Engineer: An arginine, flanked by a lysine and an asparagine, marks this site on DNA damage-inducible protein I, our target. The binder is an antibody Fv.

Target sequence: MFVELIYDKRNFAGLPGARETILNELTKRMQRIFPEAEVRVKPMMTLPAINTDASKHEKELISRTVQEMFEEADMWLTEE

Starting design: VH: EVTLKESGPALVKPTQTLTLTCTFSGFRLALKIMTVGWIRQPPGKALEWLANIHGNDDKIYNPSLKNRLTISKDTSKNQVVLTMTNMDPVDTATYYCARVFLGYFNVWGQGTMVTVSS VL: DIQMTQSPSSLSASVGDRVTITCLASEDISNYLAWYQQKPGKAPKLLIYAAELLESGVPSRFSGSGSGTDYTLTISSLQPEDFATYYCQQMYNDHATFGGGTKVEIK

Here is the predicted structure of the unmutated complex.
Amino acid sequence: MFVELIYDKRNFAGLPGARETILNELTKRMQRIFPEAEVRVKPMMTLPAINTDASKHEKELISRTVQEMFEEADMWLTEE
Amino acid sequence: EVTLKESGPALVKPTQTLTLTCTFSGFRLALKIMTVGWIRQPPGKALEWLANIHGNDDKIYNPSLKNRLTISKDTSKNQVVLTMTNMDPVDTATYYCARVFLGYFNVWGQGTMVTVSS
Amino acid sequence: DIQMTQSPSSLSASVGDRVTITCLASEDISNYLAWYQQKPGKAPKLLIYAAELLESGVPSRFSGSGSGTDYTLTISSLQPEDFATYYCQQMYNDHATFGGGTKVEIK
């Protein structure tokens, strides 16, 4: 299983190290539900997306986990 | 818990400018993967998207209305403001703000009804 | 801009019926499609995202399908609380477009 978060790199302009910080937190949360998941982040000039080979129910859980991660960003993302 | 709430005048006269404020909690625009948009709905009619604002201050407007719309944010107050100029009775609608996550409006405010009349 | 043509504009159905609502995009939107439910006097509620995925808390009797330009919302066994208006929405090109809505009424 792989999980890849595609995000628009313009959304994090002025936040140095954002890619690595997002990758670390996403890896931690994904491996709690899928211990063997390969986790990637891909900054692009495009709409945010979750790319994965997971099943439908697994995709729904992944999406909910990513949503919760960003709702809780004060806990893991540096201040602005 | 994520919430959004619209505030602004219930009544506006024709030609006046409407200013609406969306106050939200449970997420931050500064993180930029979660954004805010505005949608309106005239009584008995379909939903119409108005504008989105991203955390990098990118602003995207409905092309048919872009000359009348301005969207802005105050990150310190968790607020997004929509301004719509030259209001007309056909602009009478319920106005919603909503959170956008991965392209979808997944949390909505309750909406605020704006009536445009003399 | 991408136009969304939703059909039917209204339908009447009984509790327990299978209900199908369609949405046709004017160009390929690559599954960037959502379905919303709206009850009178309430804000819309997201049901389906990415054409087929259920939002958290949405009953499994709701399902989405389709690809390219043709998308379908199905309610497998209509319940009393499902009488509402349903909207499709795309945001493939950064400009959100909603369908015209489908009102589902009790027969």

Analyst: Every structure and outcome here comes from comparing computed models, and none is measured. Numbering is sequential along each chain. HC and LC mark the binder's heavy and light chains; residues without either label belong to the target.

Engineer: What would you expect from HC D58E?

Analyst: Expect roughly unchanged binding. The CDR-H2 aspartate only grazes R10, while the longer glutamate puts its negative charge near another acid, D8. Contacts elsewhere rearrange with no net benefit, so the starting design stays.

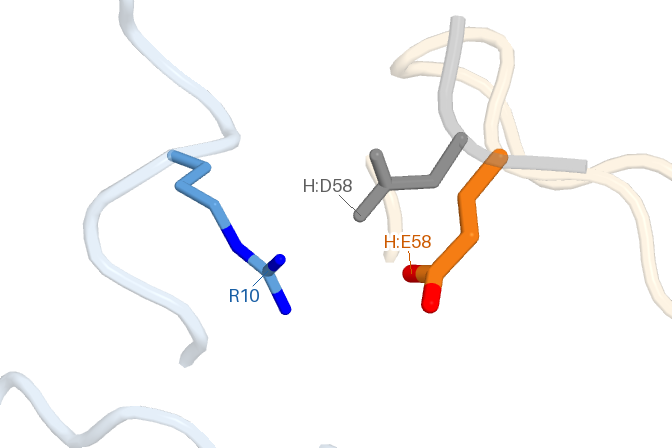
HC D58E is shown near target R10, with the old side chain gray, the new one orange and target residues blue. The close-ups each come from a single predicted structure, whose polar contacts are dashed; only those that persist from model to model count as bonds in the text.

Engineer: Is binding worse or better with HC L29S and HC H54Y together?

Analyst: Better, by prediction. In CDR-H2, the histidine has no steady contact, whereas tyrosine lies against D8 and R10. Neither residue at HC 29, in CDR-H1, steadily touches the target. The pose shifts, bringing HC I33 against F12 and L77 and costing HC R28 its salt bridge to D74. The tyrosine is a plausible contributor, but this trial cannot separate the mutations. Both carry forward.

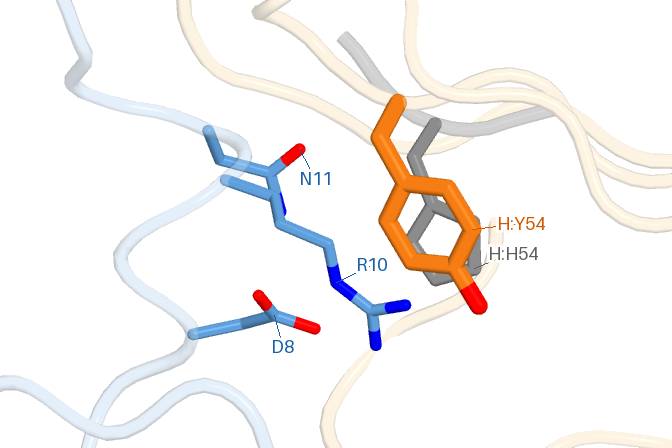
HC H54Y is shown with target D8, R10 and N11.

Engineer: Would you expect HC F27H to bind less well than the best design so far?

Analyst: No, comparable binding is expected. The CDR-H1 phenylalanine rests on A73 and D74, and histidine keeps only D74. The A73 contact seems to matter little. Phenylalanine stays.

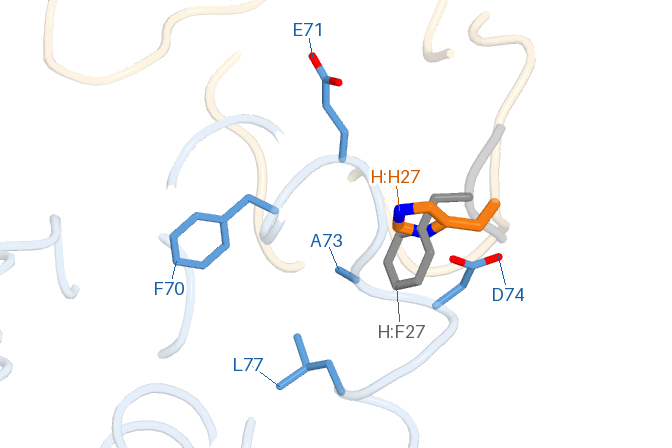
HC F27H is shown with target F70, E71, A73, D74 and L77.

Engineer: How does HC I33H compare with the best design so far?

Analyst: It is predicted to outperform it. Isoleucine in CDR-H1 sits against F12 and L77. Histidine keeps both, reaches L15 and hydrogen-bonds to the backbone of N11. A ring with polar nitrogens probably suits this spot, where hydrophobic side chains border accessible backbone. The mutation is kept.

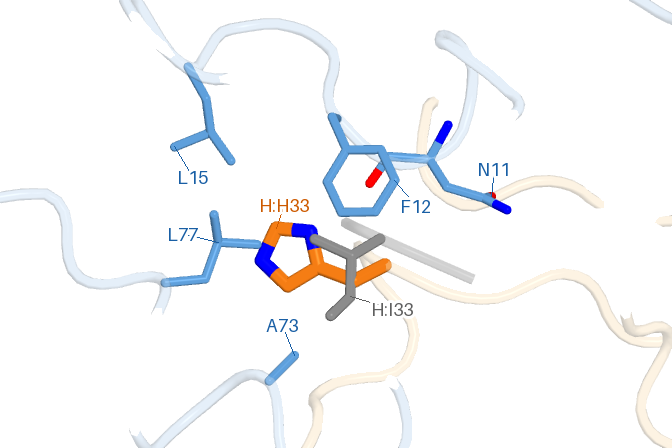
HC I33H is shown with target N11, F12, L15 and L77.

Engineer: Is HC Y54D with LC Y32K favourable or unfavourable?

Analyst: Strongly unfavourable in the models. At HC 54, a ring lying on D8 and R10 becomes an acid that may repel D8. In CDR-L1, LC Y32 touches L47 and hydrogen-bonds to the backbone of L47 and P48, while lysine holds no steady contact. HC H33 and HC T35 also lose their bonds to N11. Either mutation could be responsible, and neither is kept.

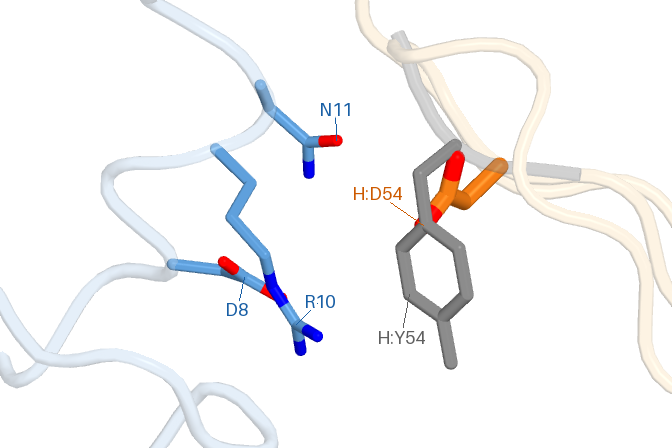
HC Y54D is shown with target D8, R10 and N11.

Engineer: True or false: the HC R28K variant and the best design so far bind about equally?

Analyst: True, as modelled. The CDR-H1 arginine bonds to D74 backbone to backbone. Lysine extends that bonding to E71 and A73 and touches E72. Main-chain bonds need no particular side chain, which may explain the tie. Arginine stays.

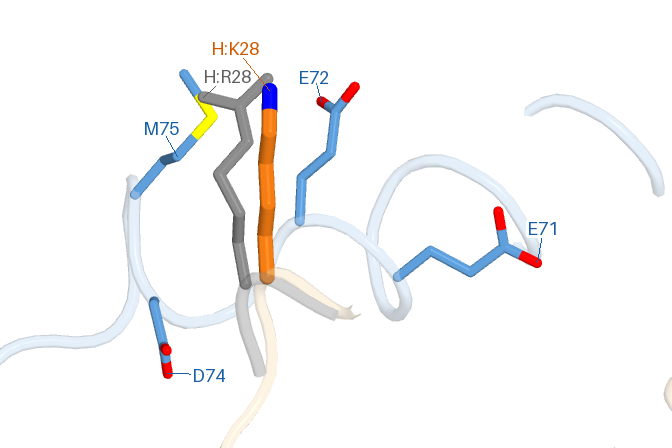
HC R28K is shown with target E71, E72, D74 and M75.

Engineer: What would you expect if HC Y104R were applied?

Analyst: Expect stronger binding, probably. The CDR-H3 tyrosine has no steady partner on the target, while arginine hydrogen-bonds to S63. Its long, flexible side chain plausibly delivers a donor to the target helix where the rigid ring does not. It joins the best design so far.

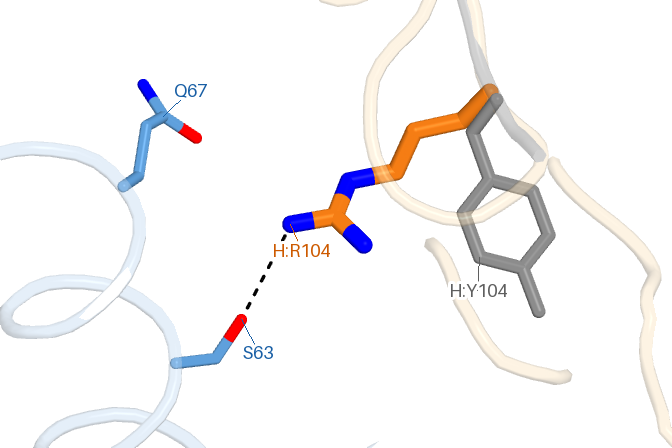
HC Y104R is shown with target S63 and Q67.

Engineer: Is binding worse or better with HC K32D?

Analyst: Neither; the prediction is about unchanged. This CDR-H1 lysine only brushes N11, and aspartate only brushes R10, N11 and F12. Such light contact probably explains why reversing the charge is tolerated. Lysine stays.

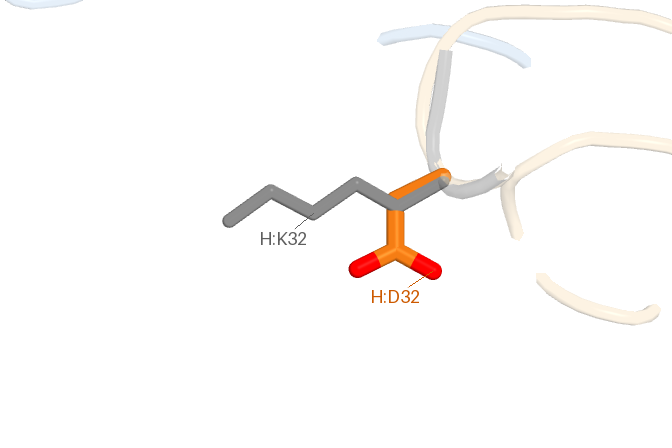
HC K32D is shown with no target residue close enough to draw.

Engineer: Is LC Y49R predicted to bind less well than the best design so far?

Analyst: Yes, weaker binding is predicted. This framework tyrosine both rests on S63 and hydrogen-bonds to it. Arginine bonds to S63 and the E60 backbone but gives up the packing, and HC R104 loses its own bond to S63. The two arginines may compete for that serine. Tyrosine stays.

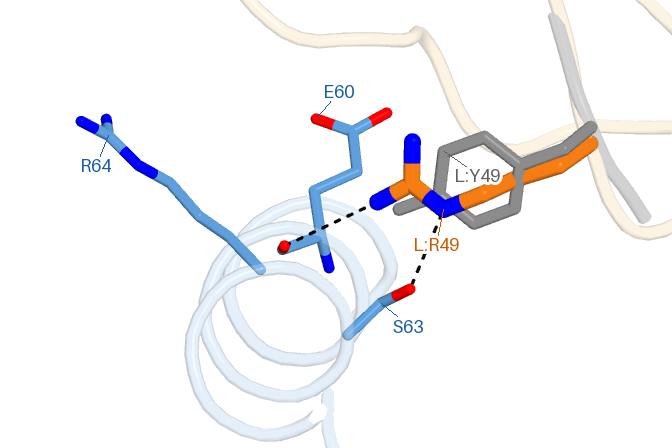
LC Y49R is shown with target E60, S63 and R64.

Engineer: Evaluate HC N56Y with HC F101L against the best design so far.

Analyst: The pair is predicted to underperform by a wide margin. In CDR-H2, asparagine touches R10 and bonds to it backbone to backbone; tyrosine lies on N11, F12 and G14 instead. In CDR-H3, phenylalanine covers V66, Q67 and F70, whereas leucine meets Q67 and E71, losing the hydrophobic partners. HC H33 also loses its bond to N11, and HC R104 trades S63 for Q67. The damage cannot be assigned to either mutation alone, and both are dropped.

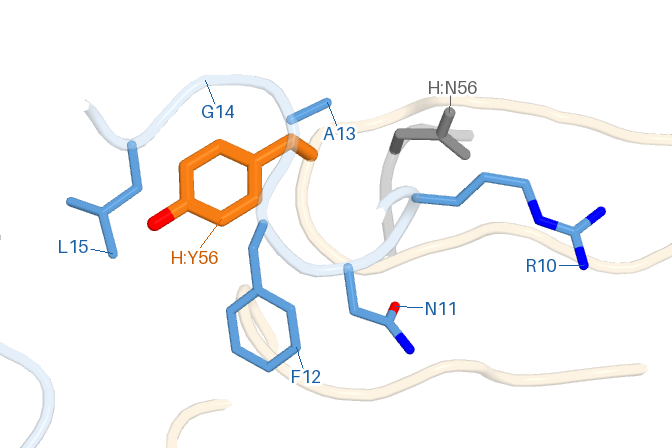
HC N56Y is shown with target R10, N11, F12 and G14.

Engineer: State whether LC L54G is favourable or unfavourable.

Analyst: Neither; it looks neutral in the models. This CDR-L2 position hydrogen-bonds to E60 through its backbone, which glycine does too, so the side chain appears dispensable for binding. Leucine stays.

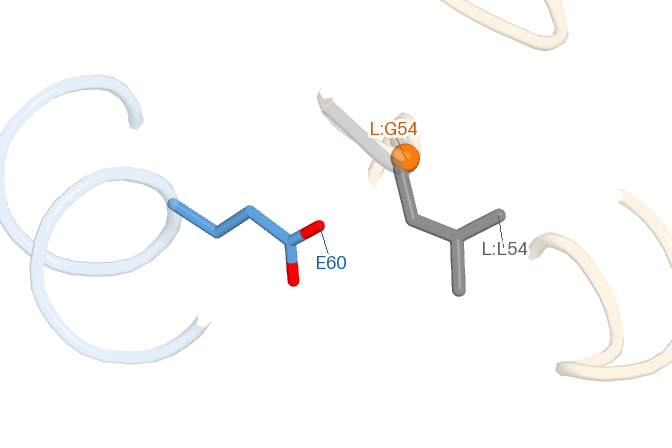
LC L54G is shown with target E60.

Engineer: True or false: HC L102F with LC D94N leaves binding about equal?

Analyst: False; predicted binding is worse. The CDR-H3 leucine fits against P48 and I50. Phenylalanine keeps P48 and reaches L5, A49 and V66, but leaves I50. In CDR-L3, aspartate forms a salt bridge with R10, while neutral asparagine just touches T46. The lost charge pair, the added bulk or both could be the cause. Neither mutation is kept.

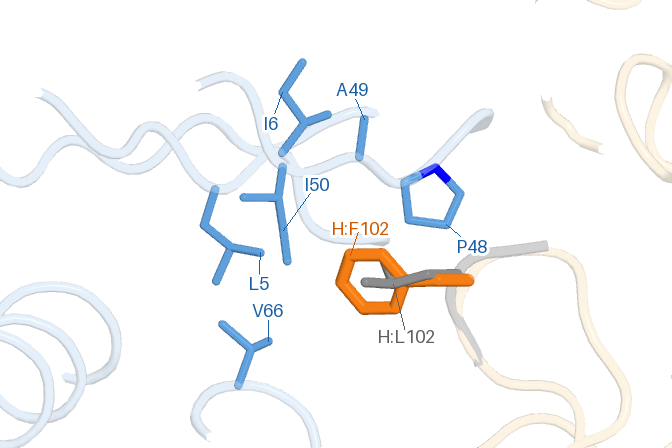
HC L102F is shown with target L5, P48, A49, I50 and V66.

Engineer: What would you expect from LC L53R?

Analyst: Much weaker binding is expected. The CDR-L2 leucine lies against K59 and E60. With arginine, the models cannot place the binder reliably, so there are no new contacts to interpret. Repulsion from K59 is only a guess. Leucine stays.

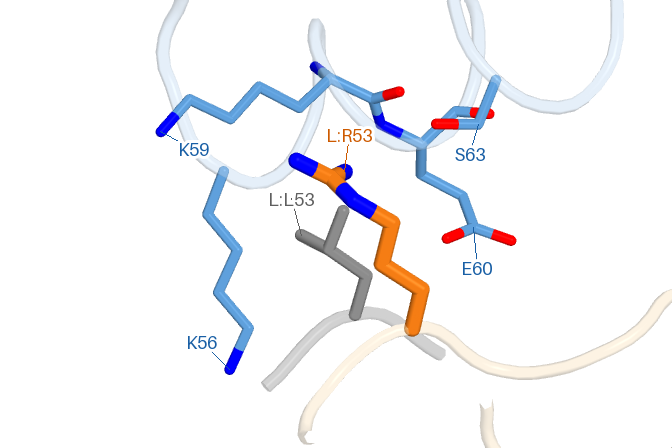
LC L53R is shown with target K56, K59, E60 and S63.

Engineer: Is binding worse or better with LC D94E?

Analyst: Neither; computed binding is about the same. Glutamate preserves the aspartate's salt bridge to R10 and also touches T46, suggesting that either acid can serve here. Aspartate stays.

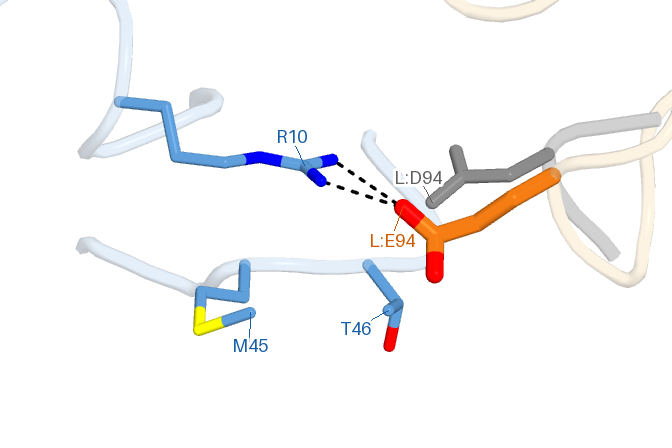
LC D94E is shown with target R10, M45 and T46.

Engineer: Would you expect HC Y54G to bind less well than the best design so far?

Analyst: Yes, far weaker binding is predicted. Without the ring on D8 and R10, glycine merely grazes N11. HC N56 also lets go of R10, and HC T35 loses its bond to N11. Because this mutation comes alone, it ties the loss to HC 54, although glycine's flexibility may add to the missing packing. Tyrosine stays.

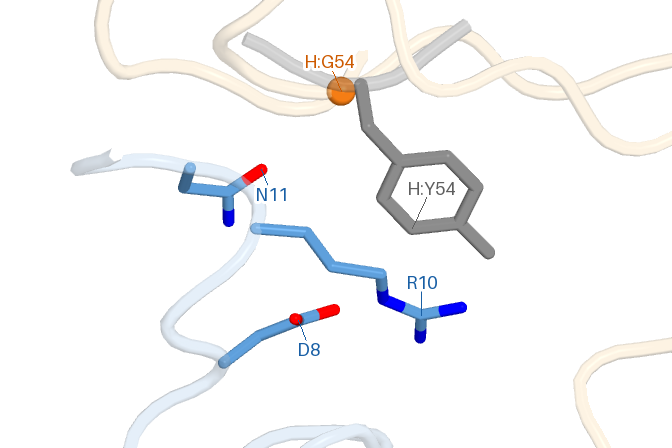
HC Y54G is shown with target D8, R10 and N11.

Engineer: How does HC Y54F compare with the best design so far?

Analyst: It is predicted to roughly match it. Phenylalanine lies on D8 and R10 as tyrosine does, which suggests that the six-membered ring matters and the hydroxyl adds little. Tyrosine stays.

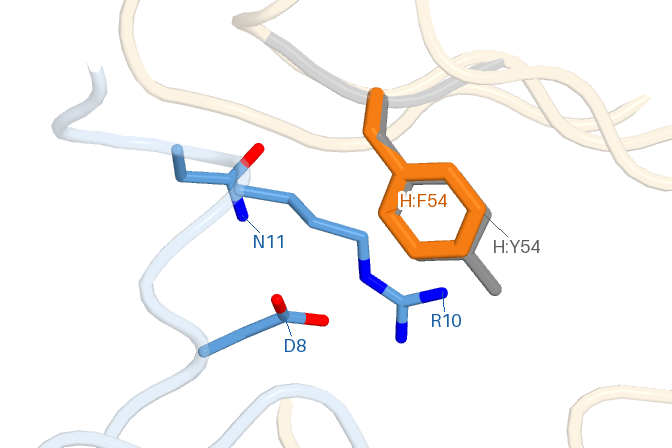
HC Y54F is shown with target D8, R10 and N11.

Engineer: Which design is best overall?

Analyst: The one carrying HC L29S, HC I33H, HC H54Y and HC Y104R, with the light chain unchanged. Its predicted binding is far better than the starting design's, and its interface is modelled with confidence.

Final design: VH: EVTLKESGPALVKPTQTLTLTCTFSGFRSALKHMTVGWIRQPPGKALEWLANIYGNDDKIYNPSLKNRLTISKDTSKNQVVLTMTNMDPVDTATYYCARVFLGRFNVWGQGTMVTVSS VL: DIQMTQSPSSLSASVGDRVTITCLASEDISNYLAWYQQKPGKAPKLLIYAAELLESGVPSRFSGSGSGTDYTLTISSLQPEDFATYYCQQMYNDHATFGGGTKVEIK

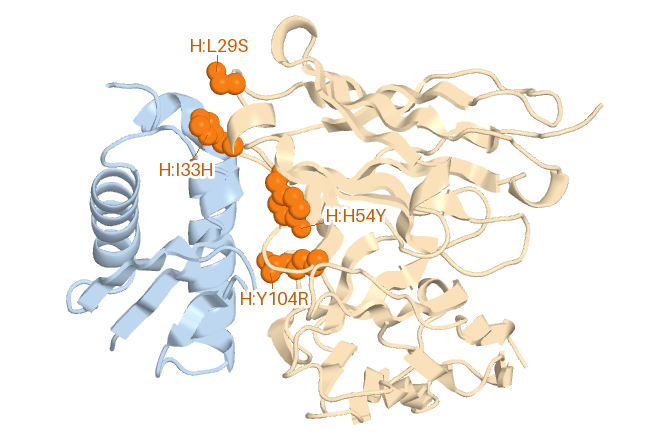
The whole final complex is shown with the target pale blue, the binder pale orange and side chains that differ from the start as orange spheres.

Engineer: What does this target want from a binder?

Analyst: The predictions favour tyrosine or phenylalanine at HC 54 against D8 and R10, and histidine at HC 33, combining packing with a bond to the N11 backbone. Along the helix bearing S63, they favour arginine at HC 104 as a hydrogen-bond donor, tyrosine at LC 49 and leucine at LC 53.

Paired mutations give less certain support for an acid at LC 94 and asparagine at HC 56, both facing R10. The same caution applies to phenylalanine at HC 101 on V66 and F70, leucine at HC 102 on P48 and I50, and tyrosine at LC 32 on the backbone of L47 and P48.

The models argue against stripping the ring from HC 54 or putting arginine at LC 49 or LC 53. They tolerate the mutations tried where contact is glancing or runs through the binder's backbone, but predict no gain from them.